# A nanobody at a strand edge of an Archaeoglobales GIY-YIG protein

The starting design is a nanobody whose CDR3 lies along an exposed strand of its target, a GIY-YIG domain-containing protein from Archaeoglobales. Structures and outcomes alike are computed, with each swap's effect inferred from a predicted complex rather than measured. Numbering is sequential along each chain, not by an antibody scheme.

Target: MVKGRSYILVLKLDRESIVEVGALGKIVFKPGYYLYVGSAKVGVSRICRHFRREKKLKWHIDYLSVVAEPLHAYLFHREECDVAAMLAERFECIPRFGCSDCLCRSHLFYSAKLPTFHAPILRPEDCR

Starting design: QVQLVESGGGSVQAGGSLRLSCAASGTTLSKDIIGWFRQAPGKEREGVAALIGSSGITYYADSVKGRFTVSLDNAKNTVYLQMNSLKPEDTALYYCAAVDARRYVPIIPEGFDYWGQGTQVTVSA

In silico complex, binder last:
């Protein structure tokens, strides 16, 4: 199994949708690609959880992943907030998403086109 | 029983304005998600605007951004669509729709449970 400190989960949303995201309330999501930054420190099992359709709604990303299809994840040796800062330079963000444990503005970003990164990829089939 | 009644449609020249109204009974719009949809002849019904009744957060289709404004009057239980700078391409039958607020509502006709009868908007060149 490939290991890292953090990951970027890529999700695809096909239709404009209103989604309730826990305490953040209802948010309008436009179609396209979403980039979620999380911790890989406890191993890839946490990433693989995102590829399951049936799961409890624990984190902000769980609410979005009900309607947006998780495609794959990129693994990084960088800290979670460093990866979020990197994304913030290139992509618009969904404010306060997934960042209750840090001072980042957001851990969720938007792209109209499918982004790629030079990093190891974890795909759903790698979780079986 | 939920009823939605649209009004305010009509004919106008390009560049003009119209304000559509949708009065609701049997539901409280401030607890709903409200959509405005339109259907031109030979085309599929499409979402043009939406409003989250409890928060006032709005959505607009790209084709109407900056020209259309949705608003809600809680006291009258009525939602409005202010349509400015109208174009011939805006000619359509306009529908008000609503659904109980839930965790997931796609902004397409299938995401909404209650519908009005529609009001015609015609924009001449």
């Amino acid at each position: 199994m490939v290991k890292g400190r953090s990951y970027i989960l890529v999700l695809k949303l096909d239709r404009e949708s209103i989604v309730e995201v826990g305490a953040l309330g209802k948010i309008v999501f436009k179609p396209g690609y979403y980039l979620y930054v999380g911790s890989a420190k406890v191993g890839v099992s946490r990433i693989c959880r995102h590829f399951r359709r049936e799961k409890k709604l624990k984190w902000h990303i769980d609410y979005l992943s009900v309607v947006a299809e998780p495609l794959h994840a990129y693994l990084f040796h960088r800290e979670e907030c460093d990866v979020a800062a990197m994304l913030a330079e290139r992509f618009e963000c969904i404010p306060r998403f997934g960042c209750s444990d840090c001072l980042c503005r957001s851990h969720l970003f938007y792209s109209a086109k499918l982004p790629t990164f030079h990093a190891p990829i974890l795909r759903p089939e790698d979780c079986r | 029983q939920v009823q939605l009644v649209e009004s305010g449609g009509g004919s106008v020249q390009a560049g003009g304005s119209l304000r559509l109204s949708c009065a609701a009974s049997g539901t409280t719009l401030s607890k709903d998600i409200i959509g405005w949809f339109r259907q031109a002849p030979g085309k599929e019904r499409e979402g043009v605007a939406a409003l989250i009744g409890s928060s006032g957060i709005t959505y607009y289709a790209d084709s109407v951004k900056g020209r259309f404004t949705v608003s809600l009057d809680n006291a009258k239980n009525t939602v409005y669509l202010q349509m400015n700078s109208l174009k011939p391409e805006d000619t359509a039958l306009y529908y008000c729709a609503a659904v109980d607020a839930r965790r997931y509502v796609p902004i397409i006709p299938e995401g909404f449970d209650y519908w009005g009868q529609g009001t015609q908007v015609t924009v001449s060149a």

The binder's Arg103, Val105 and Ile107 form main-chain hydrogen bonds with the target's Glu20, Ile18 and Glu16, respectively. Nearby, binder Tyr104 rests on target Ser17 and Val67, and binder Ile108 on target Arg15. Ile33 of CDR1 and Ile52 of CDR2 cover target Ile18 and Lys26, while CDR2's Tyr59 meets target Glu16 and Val28. Each step swaps binder residues in the incumbent, the best design so far, and is judged against it.

## The paired strand and its flanks

The variant with Tyr104Phe and Val105Ile shows a large loss in predicted affinity. No reliable pose emerges, leaving unclear what becomes of Tyr104's packing and Val105's main-chain bond to target Ile18. Either the missing hydroxyl or the added bulk could be responsible.

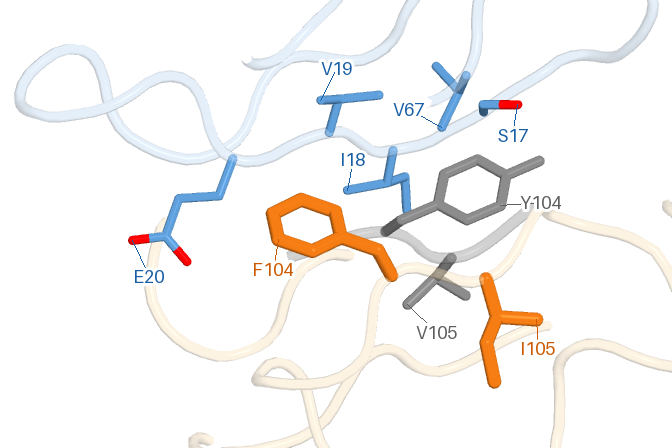
Tyr104Phe and Val105Ile overlaid on the incumbent's pose near target Ser17, Ile18 and Val67, with old side chains gray, new ones orange and target residues blue. The close-ups each come from a single predicted structure, whose polar contacts are dashed; the text counts only contacts that most of the models share.

Introduce Tyr59Phe with Ile108Asn and the result is a steep decline in modelled binding. The complex cannot be placed with confidence. Phenylalanine lacks the hydroxyl for Tyr59's hydrogen bond to target Glu16, and asparagine offers little nonpolar surface to target Arg15, but their effects cannot be separated.

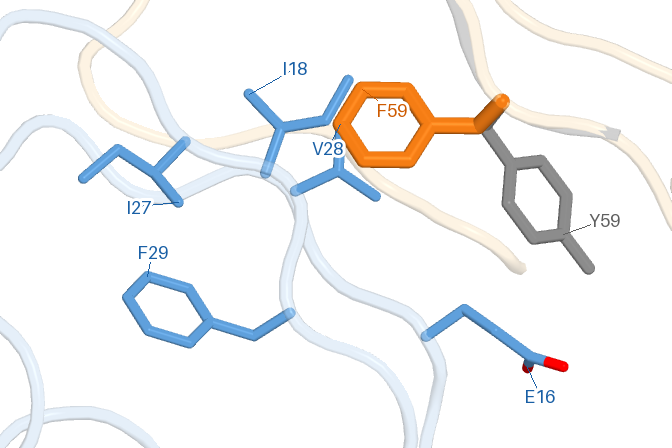
Tyr59Phe overlaid on the incumbent's pose near target Glu16, Ile18 and Val28.

Carrying Tyr104Asp and Ile107Thr, the binder is expected to attach far less firmly. Its pose is uncertain. Both swaps put smaller, polar groups where the originals pack, against target Ser17 and Val67 in the first case and Glu16 and Ile18 in the second.

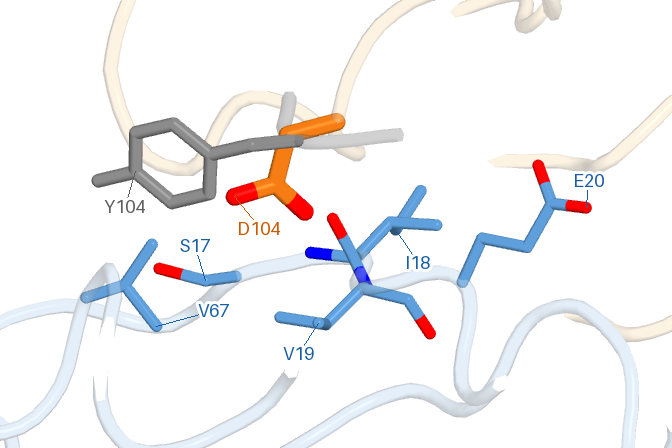
Tyr104Asp overlaid on the incumbent's pose near target Ser17, Val19 and Val67.

Introduced alone, Tyr104His gives a predicted affinity that is severely compromised. No dependable pose results. Histidine keeps a ring, but a smaller and more polar one, suggesting that aromaticity is not enough for the surface formed by target Ser17 and Val67.

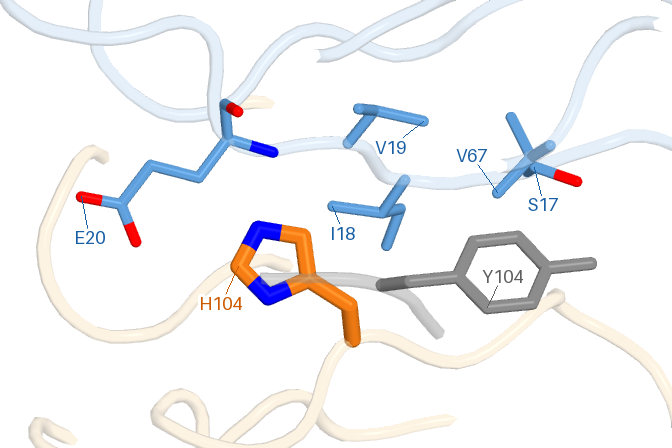
Tyr104His overlaid on the incumbent's pose near target Ser17, Val19 and Val67.

The Ile33Met variant shows a large loss in computed affinity. It too lacks a credible placement. Methionine is hydrophobic but unbranched and flexible, so isoleucine's compact shape may be what suits target Ile18 and Lys26.

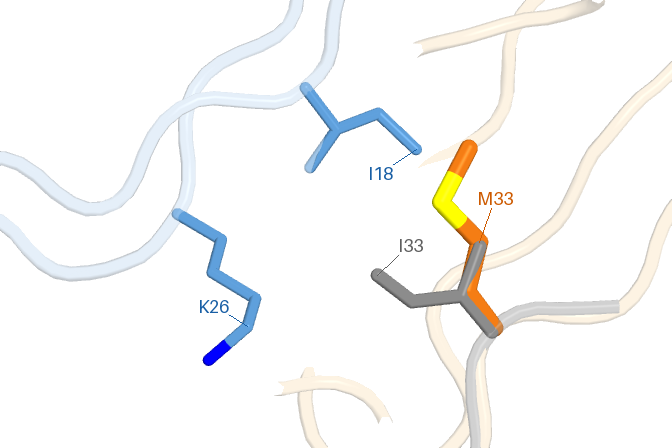
Ile33Met overlaid on the incumbent's pose near target Ile18 and Lys26.

## CDR3 between the target's Lys26 and Arg15

Introduce Ala101Asn with Pro106Gln and there is essentially no shift in predicted binding. Where alanine only grazes target Lys26, asparagine hydrogen-bonds to it, as does the backbone of binder Arg102. Gln106, like the proline, merely brushes target Glu16 and Ser17, now with Arg15 as well, and binder Tyr104 loses its packing on Ser17. The incumbent stays.

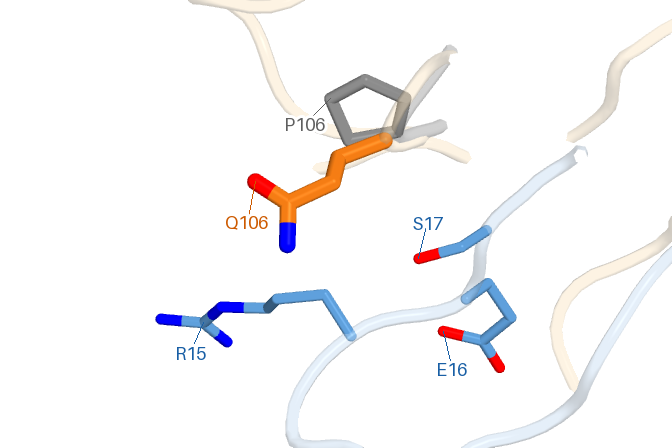
Pro106Gln beside target Arg15, Glu16 and Ser17.

Carrying only Pro106Gln, the binder is predicted to attach less firmly. The pose becomes uncertain. Since proline has so little target contact, its role may be to restrain the loop. Comparison with the previous step suggests that Asn101 offsets the cost of removing it.

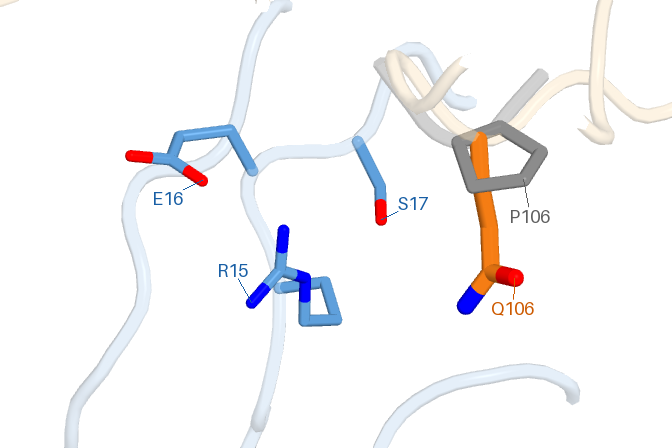
Pro106Gln overlaid on the incumbent's pose near target Arg15, Glu16 and Ser17.

Introduced into the binder, Pro106His leaves the modelled affinity greatly reduced. No trustworthy pose is found. Proline's faint contacts with target Glu16 and Ser17 hardly explain this, which again points to backbone shape.

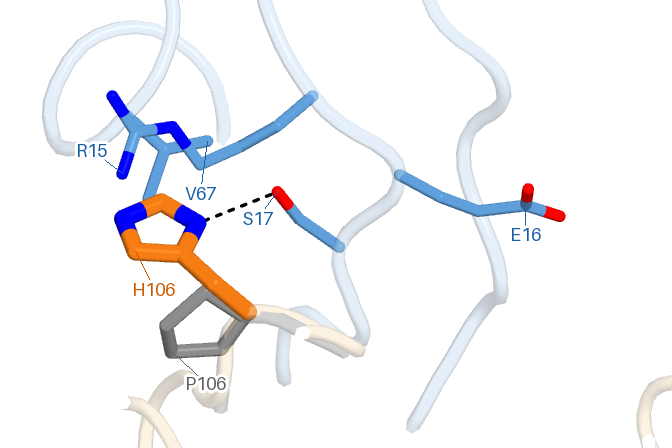
Pro106His beside target Arg15, Glu16, Ser17 and Val67.

The variant with Arg102Tyr and Ile108Leu shows a large drop in predicted affinity. The binder has no well-defined position. Arg102 only skims target Lys26, and leucine retains the hydrophobicity that Ile108 presents to target Arg15, so the contacts offer no clear explanation.

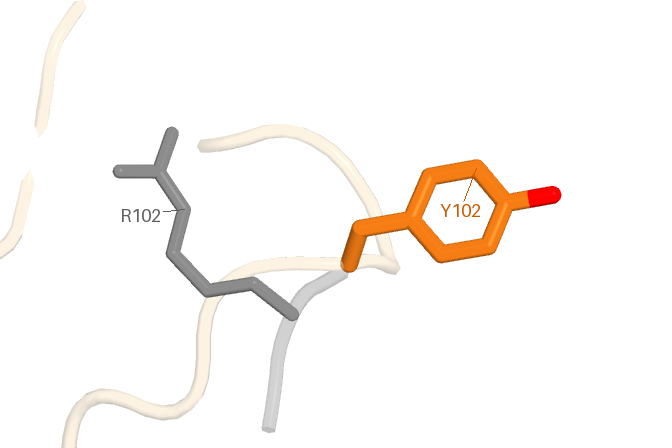
Arg102Tyr overlaid on the incumbent's pose, with no target residue close enough to be drawn.

Introduce Ala101Asp and the result is an improvement in predicted binding. A glancing contact with target Lys26 becomes a salt bridge, and the backbone of binder Arg102 gains a hydrogen bond to the same lysine. Together with the asparagine result, this suggests that Lys26 rewards a short side chain able to accept hydrogen bonds. This variant becomes the incumbent.

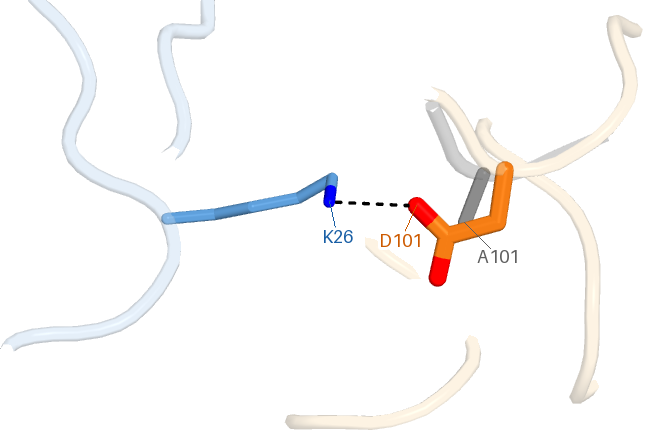
Ala101Asp beside target Lys26.

Carrying Ile107Ala and Ile108Thr, the binder is expected to hold much less firmly. No convincing pose remains. Alanine could still make the main-chain bond to target Glu16, but the pair removes much of the nonpolar surface facing target Arg15, Glu16 and Ile18, a plausible cause.

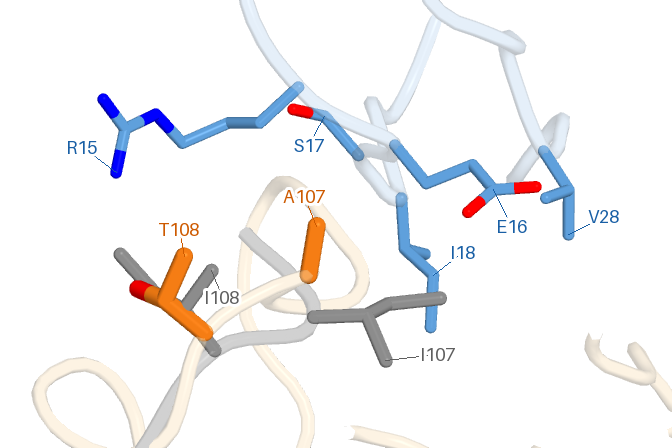
Ile107Ala and Ile108Thr overlaid on the incumbent's pose near target Arg15, Glu16 and Ile18.

## CDR2 beside the target's Glu16 and Val28

Introduced together, Ile57Val and Tyr59Thr give an improved predicted affinity. In the incumbent, Tyr59 packs against target Glu16 and Val28 without its original hydrogen bond; threonine keeps the packing and restores a bond to Glu16. Val57 still grazes target Val28 but no longer reaches Lys26, and binder Arg102 loses its backbone bond to that lysine. The short hydroxyl side chain may suit Glu16, though neither swap is tested alone. Both are carried forward.

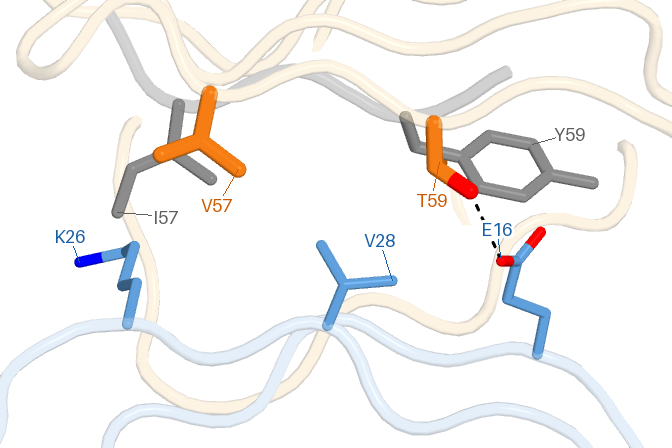
Tyr59Thr and Ile57Val beside target Glu16, Lys26 and Val28.

## CDR3 along the strand

The variant with Arg102Asp and Arg103Ile shows a large loss in computed affinity. In the incumbent, Arg102 scarcely meets target Lys26, while Arg103 pairs with the backbone of target Glu20 and packs on Glu20, Leu57 and Tyr63. The variant docks differently: Ile103 pairs with the backbone of target Lys30 and lies against Glu92 and Tyr110, and Asp102 sits near the like-charged Glu92. Losing two positive charges and Arg103's long reach may disfavor the original site.

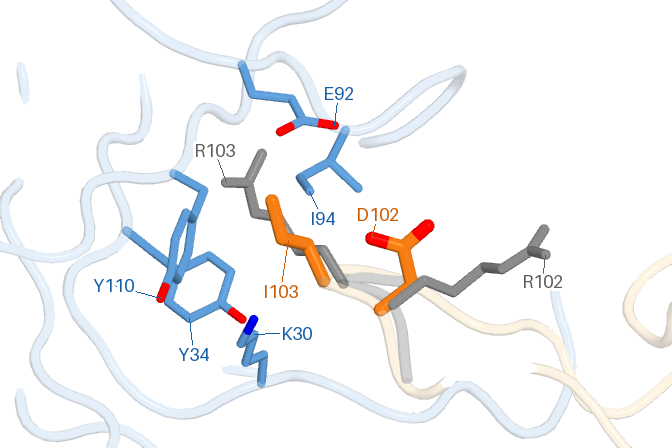
Arg103Ile and Arg102Asp near target Lys30, Glu92 and Tyr110, with the old binder overlaid on the new pose.

Introduce Asp101Asn with Tyr104Trp and modelled binding declines sharply. The pose changes here too. Asp101, though close to the like-charged target Glu20, forms the Lys26 salt bridge; Asn101 instead hydrogen-bonds to target Glu16. Tyr104 covers target Ser17, Val19 and Val67, whereas Trp104 lands on Ile27, Ile94 and Pro95 and bonds to the backbone of Cys93. Asparagine is tolerated at 101 in an earlier step, so the bulky indole is the likelier cause, though it is not isolated.

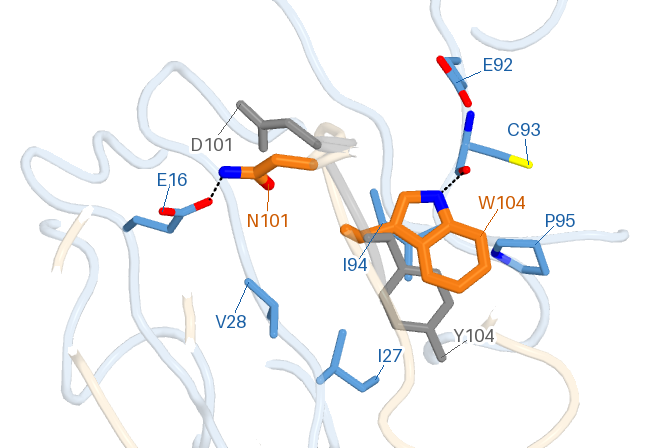
Tyr104Trp and Asp101Asn near target Glu16, Ile27, Cys93, Ile94 and Pro95, with the old binder overlaid on the new pose.

Carrying Arg103Tyr and Pro106Asn, the binder is predicted to attach far less firmly. Its placement is unresolved. A rigid, neutral ring replaces the arginine lying across target Glu20, Leu57 and Tyr63, and the loop loses its proline; either could account for the result.

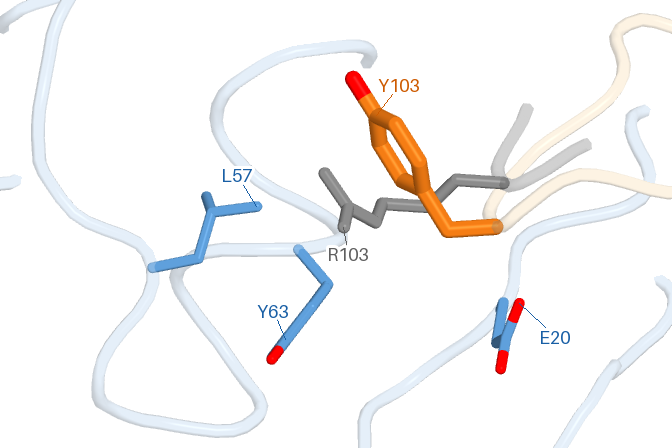
Arg103Tyr overlaid on the incumbent's pose near target Glu20, Leu57 and Tyr63.

Introduced into the binder, Tyr104Gln gives a predicted affinity that is badly compromised. No secure pose is obtained. Glutamine can hydrogen-bond but lacks a broad face to cover target Ser17, Val19 and Val67. Across the variants at this position, tyrosine's particular size and shape appear to matter.

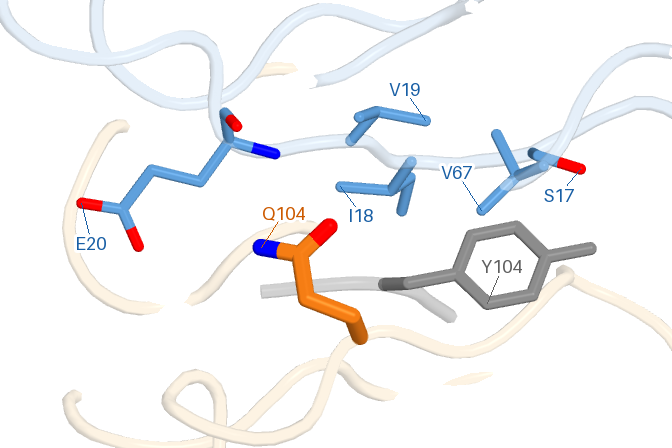
Tyr104Gln overlaid on the incumbent's pose near target Ser17, Val19 and Val67.

The variant with Asp100Gly and Ile108Val shows a gain in predicted affinity. Neither aspartate nor glycine at 100 makes steady contact with the target, and valine packs on target Arg15 as isoleucine does. These contacts do not explain the gain, which might reflect a change in loop conformation. Both swaps are retained.

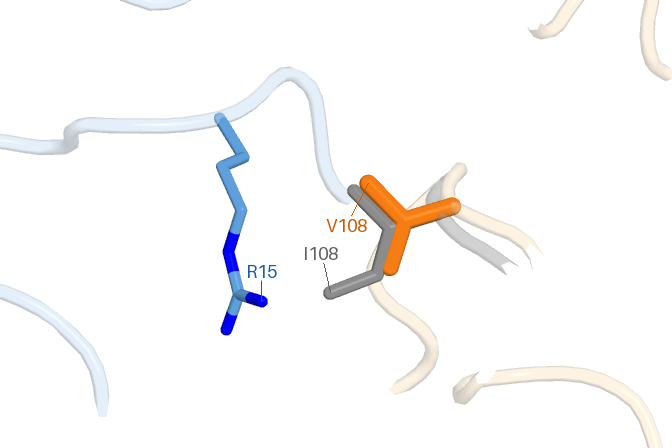
Ile108Val beside target Arg15.

## The assembled interface

The best design carries Ile57Val, Tyr59Thr, Asp100Gly, Ala101Asp and Ile108Val. It is predicted to bind far better than the starting design, with a confidently modelled interface. In it, binder Tyr104 also hydrogen-bonds to target Arg15, and binder Pro106 packs against that arginine.

Final design: QVQLVESGGGSVQAGGSLRLSCAASGTTLSKDIIGWFRQAPGKEREGVAALIGSSGVTTYADSVKGRFTVSLDNAKNTVYLQMNSLKPEDTALYYCAAVGDRRYVPIVPEGFDYWGQGTQVTVSA

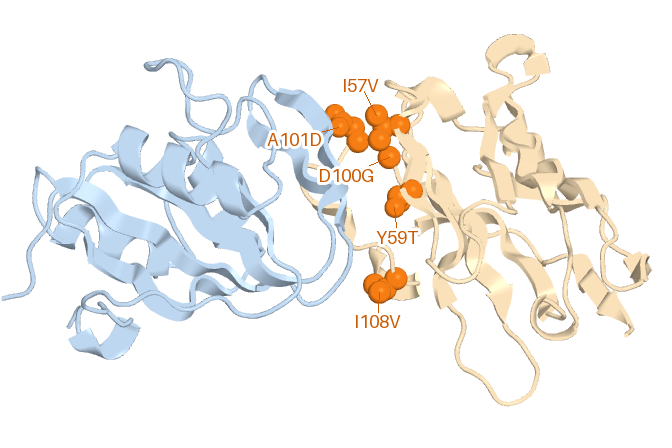
The whole final complex, with the target pale blue, the binder pale orange and side chains that differ from the start shown as orange spheres.

The predictions favor a CDR3 that pairs with the target's strand, with binder positions 103, 105 and 107 bonding to the backbone of target Glu20, Ile18 and Glu16. The clearest preferences, each supported by single swaps, are for tyrosine at 104 over target Ser17 and Val67, proline at 106, isoleucine at 33 against target Ile18 and Lys26, and aspartate at 101 to pair with Lys26.

Paired swaps give more tentative support to a long, basic arginine at 103 and to branched nonpolar residues at 105, 107 and 108, with valine fitting against target Arg15. They also favor threonine at 59 for target Glu16, alongside valine at 57, and allow glycine at 100. Binder Ile52 shares the patch on target Ile18 and Lys26 but is never varied.

The predictions argue against replacing Tyr104 or Pro106, removing both CDR3 arginines, or making the nonpolar positions along the strand polar. Even conservative swaps such as Ile33Met can be costly in the models, suggesting that this site needs matching shape as well as matching chemistry.